# An antibody Fv against an Enterobacterales fimbrial protein

A loop tryptophan is the landmark of this site on the target, a fimbrial protein from Enterobacterales. Around it lie glycines, a pair of cysteines, a leucine-rich helical stretch and a threonine-bearing loop.

Target sequence: QPAIGIQTSLPGYLKALGLGLVNTAGGVSYLLSDSYGTDSRIATGVGISLSDSNGSTMNFVGWGGCAQTQDCLTTADAGWYPILTGASGNGSHSAGYNNYVHHFTATLKKLPNGHPTAGKIDATAYVLVKIQ

Starting Fv: VH: QVQLQQPGAELVKPGASVKLSCKASGYNFTYSYMNWVKQRPGQGLEWIGNILPYVGKINYNEKFKRKATLTVDTSSSTAYMQLSSLTSDDSAVYYCVRESLINWNTFYWGQGTLVTVSA VL: DIVMTQAAPSVSVTPGESVSISCRSSKSRDSKSLSRHLYWFLQRPGQSPQLLIYRASNRASGVPDRFSGSGSGTAFTLRISRVEAEDVGVYYCLQSLETPYTFGAGTKLELK

Here is the predicted structure of the unmutated complex.
């Protein structure tokens, strides 16, 4: 079944690991700025939380564990979500094709045990589509 | 072509300290945990701790927290473990073990350093 | 700490036959994920350990297909079919789900 995932950058993943933000399936609870902790202009103590149209918190896809393997116990823990079910919206479509629209909300939040600092947020994520 | 170079042996006196080295090549040193493992003669394996060089995160087995100190030198891709206040119980082979954090999930072992604590 | 138990300190097998080596974990808060972090190593006499199985059931590169891993939850098995002389050594399981990482005590494989 086709799935969509939002993958962190590798440096962001390693920072998230160091902060305890990566679960045992390799999913990441917050997307961090690319230069988190190394560029003084970048805010720390905060990260981006992803949620679906129902307000349910989603995981980002990381770089270890289940990020690129089929042997995970669940896809949601690793940050993968089905494309063909749960989609909504009235997207345009080309002749002979169906459109599936997913709505995500990115919210800047204080990290668990974080002490927010002033600064920019400059984070990279990759949209991945997995076809069986 | 991962390579982990460890000295073959160290002979040290009780009460002294020793700093064991593990020079790495063939992979991105800062993006992998480096683990240290103890094996006394004829006995099993004990995990001492690890260090993730990219962020400086160190995890110690509580049993070794007052015995071992883990450091890295990223410019030379070398991991170090210092053992302090040596006793005969510290006589063992000490392995460095590279742990991949990316999907390939491998552990690659050095050949080990035999530490002998003798008066 | 997660305790890894290999109940048999040794097993003896006739060359060409099969043997199974078991490894069981103590409970943890996330024991369902343990198979993702369960490894088997072989230490041949005079050598450093080598990886045989990662994530409970996946053979490492260069490992013959007569080695297989299985299990889930808290119980895991390494099976060796058509045992050969080169398989002699001590087999260890390892969990890396939680720090401290812990090994089983080892199971020595001997030929009859």
């Amino acid at each position: 079944q086709p799935a969509i995932g939002i993958q962190t950058s590798l440096p962001g993943y390693l920072k998230a690991l160091g902060l305890g933000l990566v679960n045992t399936a390799g999913g990441v609870s917050y997307l961090l700025s690319d230069s988190y902790g190394t560029d003084s202009r970048i805010a720390t103590g905060v990260g981006i939380s992803l949620s679906d149209s129902n307000g349910s918190t989603m995981n980002f896809v990381g770089w270890g564990g289940c990020a690129q393997t089929q042997d995970c116990l669940t896809t949601a823990d690793a940050g993968w979500y089905p494309i063909l079910t749960g989609a909504s919206g009235n997207g345009s479509h080309s002749a002979g094709y169906n459109n599936y629209v997913h709505h995500f909300t990115a919210t800047l939040k204080k990290l668990p045990n974080g002490h927010p600092t002033a600064g920019k947020i400059d984070a990279t994520a990759y949209v991945l589509v997995k076809i069986q | 072509q991962v390579q982990l170079q460890q000295p073959g042996a160290e002979l040290v006196k009780p009460g002294a300290s020793v700093k064991l080295s593990c020079k790495a090549s063939g992979y991105n040193f800062t993006y992998s945990y480096m683990n240290w493992v103890k094996q006394r003669p004829g006995q099993g394996l004990e995990w001492i701790g690890n260090i993730l060089p990219y962020v400086g995160k160190i995890n110690y087995n509580e049993k070794f927290k007052r015995k071992a100190t883990l450091t890295v030198d990223t410019s030379s891709s070398t991991a170090y473990m210092q053992l302090s206040s040596l006793t005969s119980d510290d006589s063992a082979v000490y392995y460095c073990v590279r742990e991949s954090l990316i999907n390939w999930n491998t552990f690659y072992w050095g050949q080990g350093t035999l530490v002998t604590v003798s008066a | 700490d997660i305790v890894m138990t290999q109940a048999a300190p040794s097993v003896s097998v006739t060359p060409g036959e099969s043997v199974s080596i078991s490894c069981r974990s103590s409970k943890s808060r996330d024991s369902k994920s343990l198979s993702r972090h369960l490894y088997w190593f072989l230490q041949r006499p005079g050598q450093s350990p080598q990886l045989l199985i990662y994530r409970a059931s996946n053979r490492a590169s260069g490992v013959p297909d007569r080695f297989s891993g299985s299990g889930s939850g808290t119980a895991f098995t390494l099976r060796i079919s058509r045992v050969e002389a080169e398989d002699v050594g001590v087999y260890y399981c390892l969990q890396s789900l939680e720090t401290p990482y812990t090994f089983g005590a080892g199971t020595k494989l001997e030929l009859k």

All structures here are modeled, so every effect on binding is a prediction rather than a measurement. Binder residues are marked HC (heavy chain) or LC (light chain), and numbering is sequential along each chain.

At the start, HC Tyr31 and HC Tyr54 lie against the target's helical stretch, the backbone of HC Asn103 pairs with that of target Trp63, and the light chain gathers around target Thr24. Each mutant is made from, and compared with, the parent sequence, meaning the best design so far.

## The heavy-chain loops

The first mutant is HC Y33K + N105P, and its predicted effect is positive. In CDR-H1, HC Tyr33 has no stable target contact, while the lysine just reaches target Leu17. In CDR-H3, the proline gives up the asparagine's faint contact with target Gly65.

More changes nearby: HC Asn103 gains a backbone hydrogen bond with target Gly65, HC Trp104 settles against target Gly65 and Cys66, and LC Arg36 leaves target Cys66 and Cys72. A better-seated CDR-H3 may explain the gain, though neither mutation can be credited alone. Both enter the parent sequence.

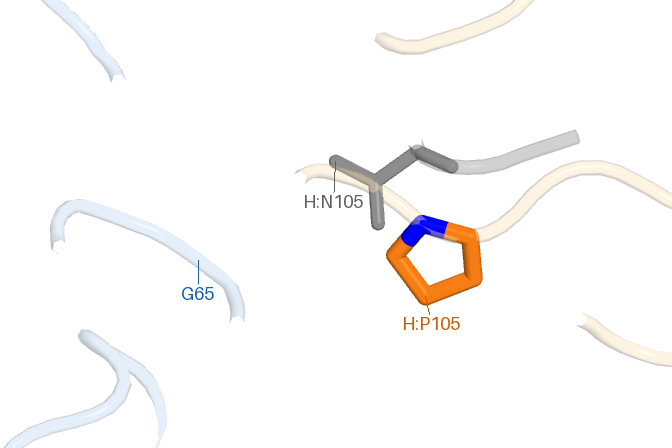
HC N105P beside target Gly65, with the old side chain in gray, the new one in orange and the target in blue. These views use one predicted model apiece and draw its polar contacts as dashes; the discussion ignores those that don't recur across predictions.

For HC Y31F + Y54F, the predicted effect is strongly negative. The phenylalanines keep the tyrosines' partners: target Leu10 and Leu14 for HC position 31, and target Pro11, Leu14 and Lys15 for HC position 54 in CDR-H2. Only the hydroxyls are removed, so at least one seems to matter, but the contacts do not show why. The parent sequence stands.

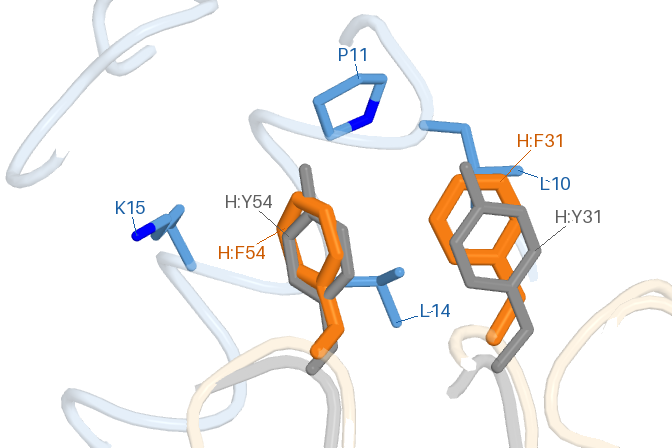
HC Y31F + Y54F with target Leu10, Pro11, Leu14 and Lys15.

HC N103G + P105N has a positive predicted effect. HC Gly103 keeps the backbone hydrogen bonds with target Trp63 and Gly65 but drops the asparagine's contact with target Gln68. HC position 105, an asparagine again, has no lasting contact before or after, and HC Trp104 loses a hydrogen bond to target Thr69.

These losses do not explain an improvement. Glycine's conformational freedom may ease the backbone pairing, but its role is not isolated. Both mutations are carried forward, so the earlier proline proves dispensable in this setting.

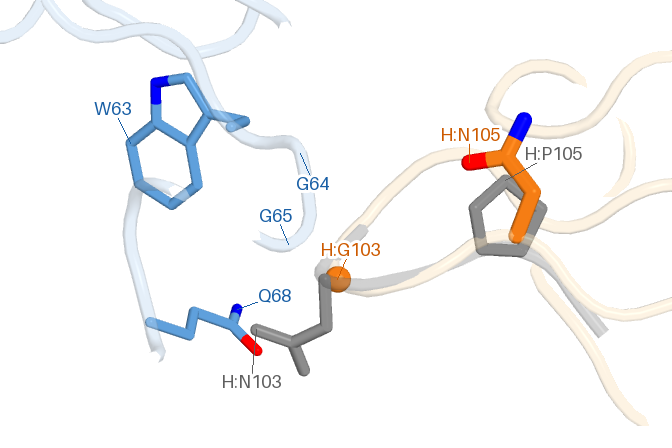
HC N103G + P105N with target Trp63, Gly64, Gly65 and Gln68.

With HC L101V alone, the predicted effect is positive. Like the leucine, this CDR-H3 valine rests against target Leu17, and HC Trp104 regains its hydrogen bond to target Thr69. The shorter, beta-branched side chain may preserve the hydrophobic contact while letting the loop sit more comfortably. The valine joins the parent sequence.

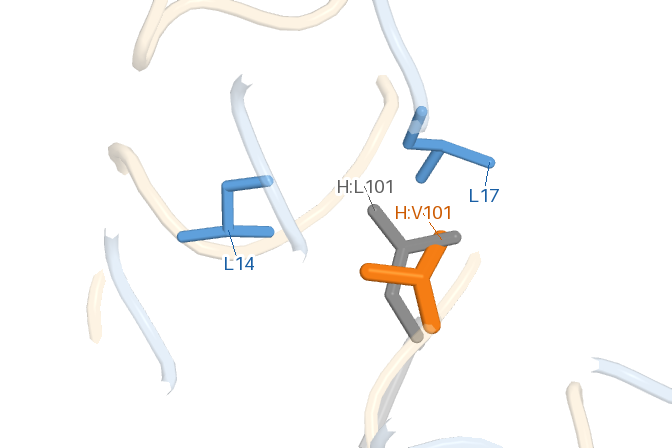
HC L101V with target Leu14 and Leu17.

## CDR-L1 at target Thr24, and CDR-H2

HC K57A + LC H37Q is neutral in its predicted effect. The alanine touches target Gly18 as the lysine does, suggesting that this contact needs neither length nor charge. LC Gln37 replaces the histidine's hydrogen bond to the target Thr24 backbone with simple packing.

Elsewhere, HC Val101 gains a backbone hydrogen bond to target Tyr13, and LC Ser33 and LC Arg36 close onto target Thr24. HC Trp104 stops packing against target Thr69, as does LC Leu97 against target Thr24. These shifts may cancel, and neither mutation is kept.

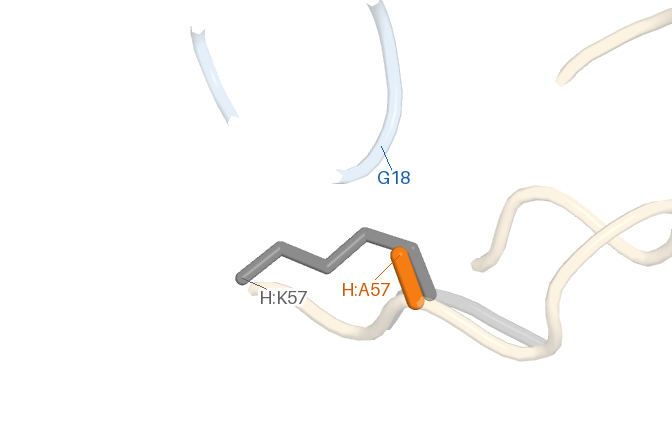
HC K57A next to target Gly18.

The predicted effect of LC S33G is negligible. The serine hydrogen-bonds to target Thr24, whereas the glycine only grazes it. That bond appears to contribute little, as is common when water can substitute for a polar partner. The parent sequence retains serine.

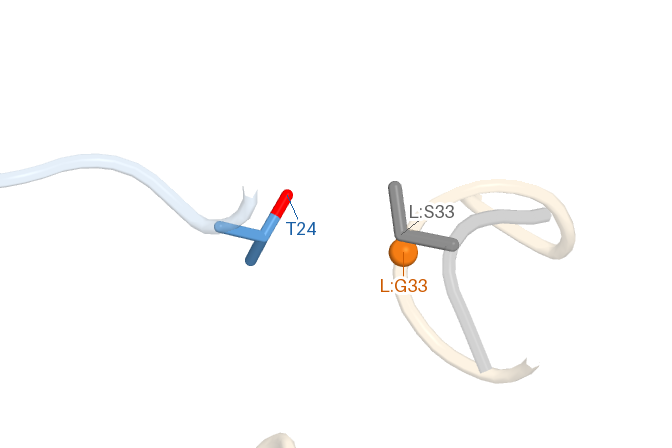
LC S33G next to target Thr24.

HC Y54G + LC S33I gives a large negative predicted effect. Without its ring, HC position 54 loses target Pro11 and Leu14 and only brushes target Lys15. LC Ile33 trades the hydrogen bond to target Thr24 for a marginal contact, and the bond from HC Trp104 to target Thr69 disappears. Since losing the serine's bond was tolerated before, the missing ring is the likelier cause, although isoleucine's bulk could contribute. The mutant is dropped.

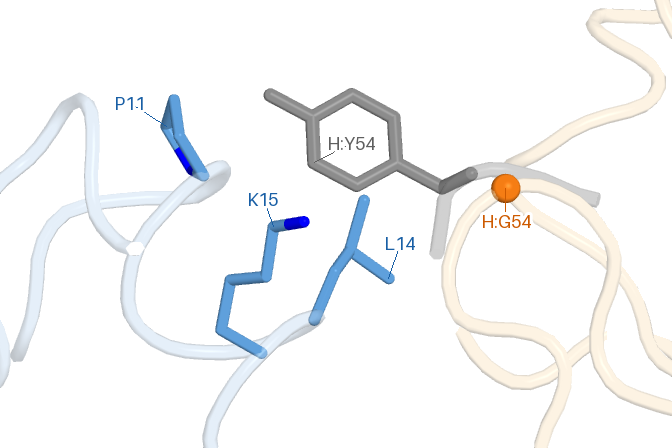
HC Y54G with target Pro11, Leu14 and Lys15.

## The target's helical face

For HC Y31K + I102P, the predicted effect is strongly negative. In the parent sequence, HC Tyr31 covers target Leu10 and Leu14, and HC Ile102 also meets target Leu10. The mutant cannot be placed reliably on the target, so its contacts are unknown. A charge beside leucines, or a proline constraining CDR-H3, could each be disruptive. Neither is adopted.

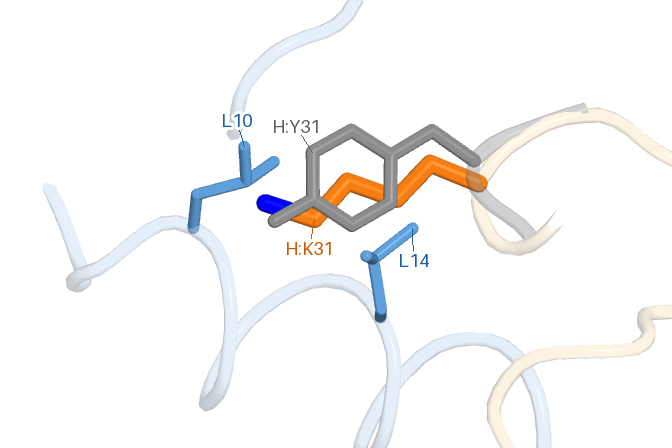
HC Y31K laid onto the parent sequence's pose, with target Leu10 and Leu14.

A large negative effect is predicted for HC Y54L + V55R. The original tyrosine spans target Pro11, Leu14 and Lys15, and the valine adjoins that same lysine. No dependable binding geometry emerges for the mutant. Leucine may be a poor substitute for tyrosine, and arginine may be repelled by target Lys15, but both ideas are conjecture. The parent sequence is unchanged.

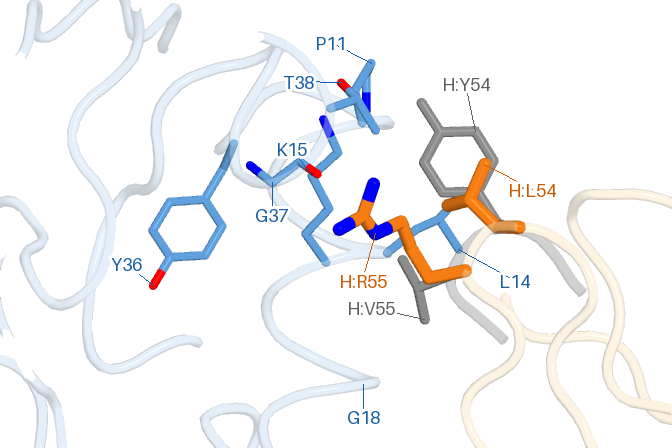
HC Y54L + V55R laid onto the parent sequence's pose, with target Pro11, Leu14, Lys15 and Gly18 among the residues drawn.

HC V55T comes out with a neutral predicted effect. Its contact moves from target Lys15 to target Gly18. Threonine has nearly valine's shape, which may be why the added hydroxyl is tolerated. Valine stays in the parent sequence.

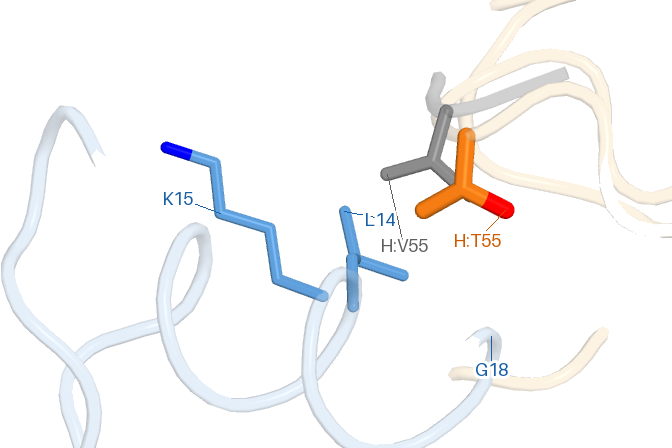
HC V55T with target Leu14, Lys15 and Gly18.

The predicted effect of HC L52V + Y54V is strongly negative. HC position 52 shifts from target Leu17 to Gly18, which HC Val55 now also touches. HC Val54 keeps target Leu14 and Lys15 but no longer reaches Pro11. Both replacements are hydrophobic, so hydrophobicity alone seems insufficient, and lost reach at either position may be the cost. Neither is carried forward.

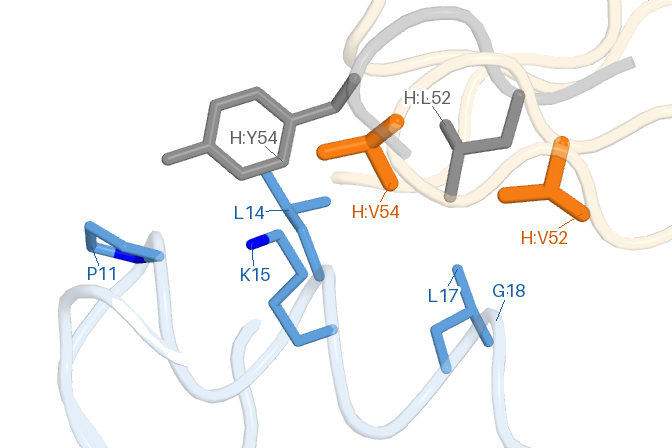
HC L52V + Y54V with target Pro11, Leu14, Lys15, Leu17 and Gly18.

## CDR-H2 and CDR-H3 across helix and loop

HC Y54S + V101Y has a sharply negative predicted effect. It shrinks the side chain that covers target Pro11, Leu14 and Lys15 and enlarges the one against target Leu17. The modeled placement is too uncertain to read new contacts. Lost coverage and crowding are both plausible, and the parent sequence stays as it is.

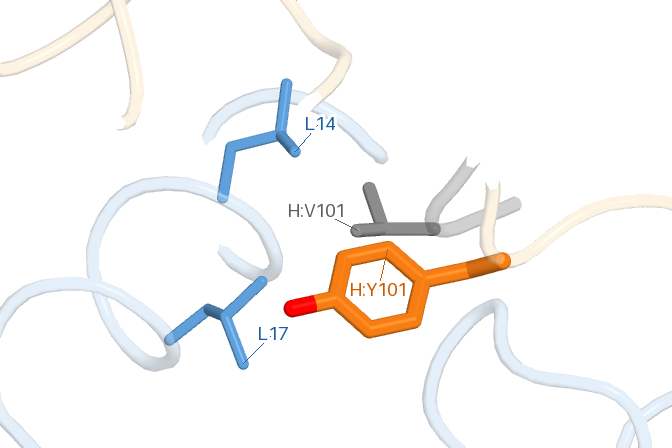
HC V101Y laid onto the parent sequence's pose, with target Leu14 and Leu17.

With HC L52W + G103A, the predicted effect is negative by a wide margin. The tryptophan extends the leucine's contact with target Leu17 to Leu14 and Gly18, and HC Ile102 gains target Trp63. However, HC Val55 leaves target Lys15 and HC Lys57 leaves target Gly18. HC Ala103 keeps the backbone bond with target Trp63 but loses that with Gly65, and HC Trp104 loses its bond to target Thr69.

Asparagine at HC position 103 supported the full backbone pairing, so merely having a side chain there cannot explain the loss. The bulky tryptophan may displace both loops, though the mutations are not separated. The mutant is set aside.

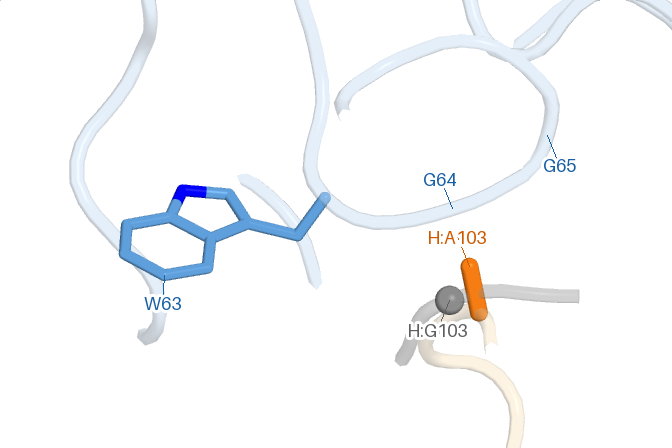
HC G103A with target Trp63, Gly64 and Gly65.

For HC Y54D, the predicted effect is negative. Aspartate still touches target Leu14 and forms a salt bridge with target Lys15, but gives up the tyrosine's packing against target Pro11 and Lys15. The charge pair apparently does not make up for what tyrosine provides, and the mutation is not kept.

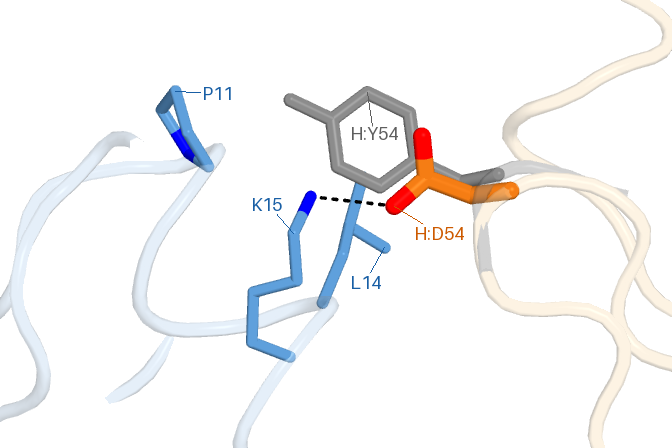
HC Y54D with target Pro11, Leu14 and Lys15.

## The whole interface

The best design is the parent sequence established by HC L101V, and it is predicted to bind far better than the start. Its net mutations are HC Y33K + L101V + N103G, with HC position 105 back at asparagine and the light chain unchanged.

Final Fv: VH: QVQLQQPGAELVKPGASVKLSCKASGYNFTYSKMNWVKQRPGQGLEWIGNILPYVGKINYNEKFKRKATLTVDTSSSTAYMQLSSLTSDDSAVYYCVRESVIGWNTFYWGQGTLVTVSA VL: DIVMTQAAPSVSVTPGESVSISCRSSKSRDSKSLSRHLYWFLQRPGQSPQLLIYRASNRASGVPDRFSGSGSGTAFTLRISRVEAEDVGVYYCLQSLETPYTFGAGTKLELK

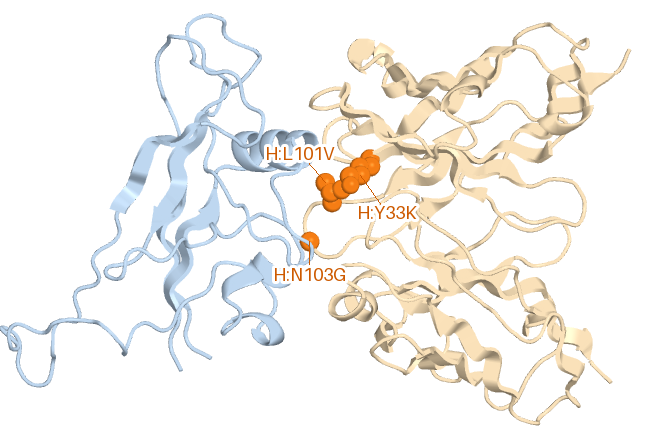
The final complex, with the target in pale blue, the binder in pale orange and the side chains that differ from the start as orange spheres.

On the target's helical face, the predictions favor tyrosines at HC positions 31 and 54, covering target Leu10, Pro11, Leu14 and Lys15. The case is firmest for HC Tyr54: every mutant replacing it fares worse, although only aspartate is tested alone. Around target Leu17, they favor the moderately sized aliphatic HC Leu52 and compact HC Val101, alongside HC Lys33, whose own contribution is not isolated.

At target Trp63 and Gly65, the favored arrangement is backbone pairing through HC Gly103. Next to it, HC Trp104 lies across target Gly65, Cys66, Thr69 and Cys72 and hydrogen-bonds to the threonine. Polar LC Asp30, Ser33 and His37 bond to target Thr24, and LC Arg55 forms a salt bridge with target Asp71.

The predictions leave some latitude at HC positions 55 and 57 and LC positions 33 and 37. They disfavor trading the packing of HC Tyr54 for a salt bridge. On the weaker evidence of paired mutations, they also disfavor removing both tyrosine hydroxyls, large aromatics at HC position 52 or 101, positive charge at HC position 31 or 55, and proline at HC position 102.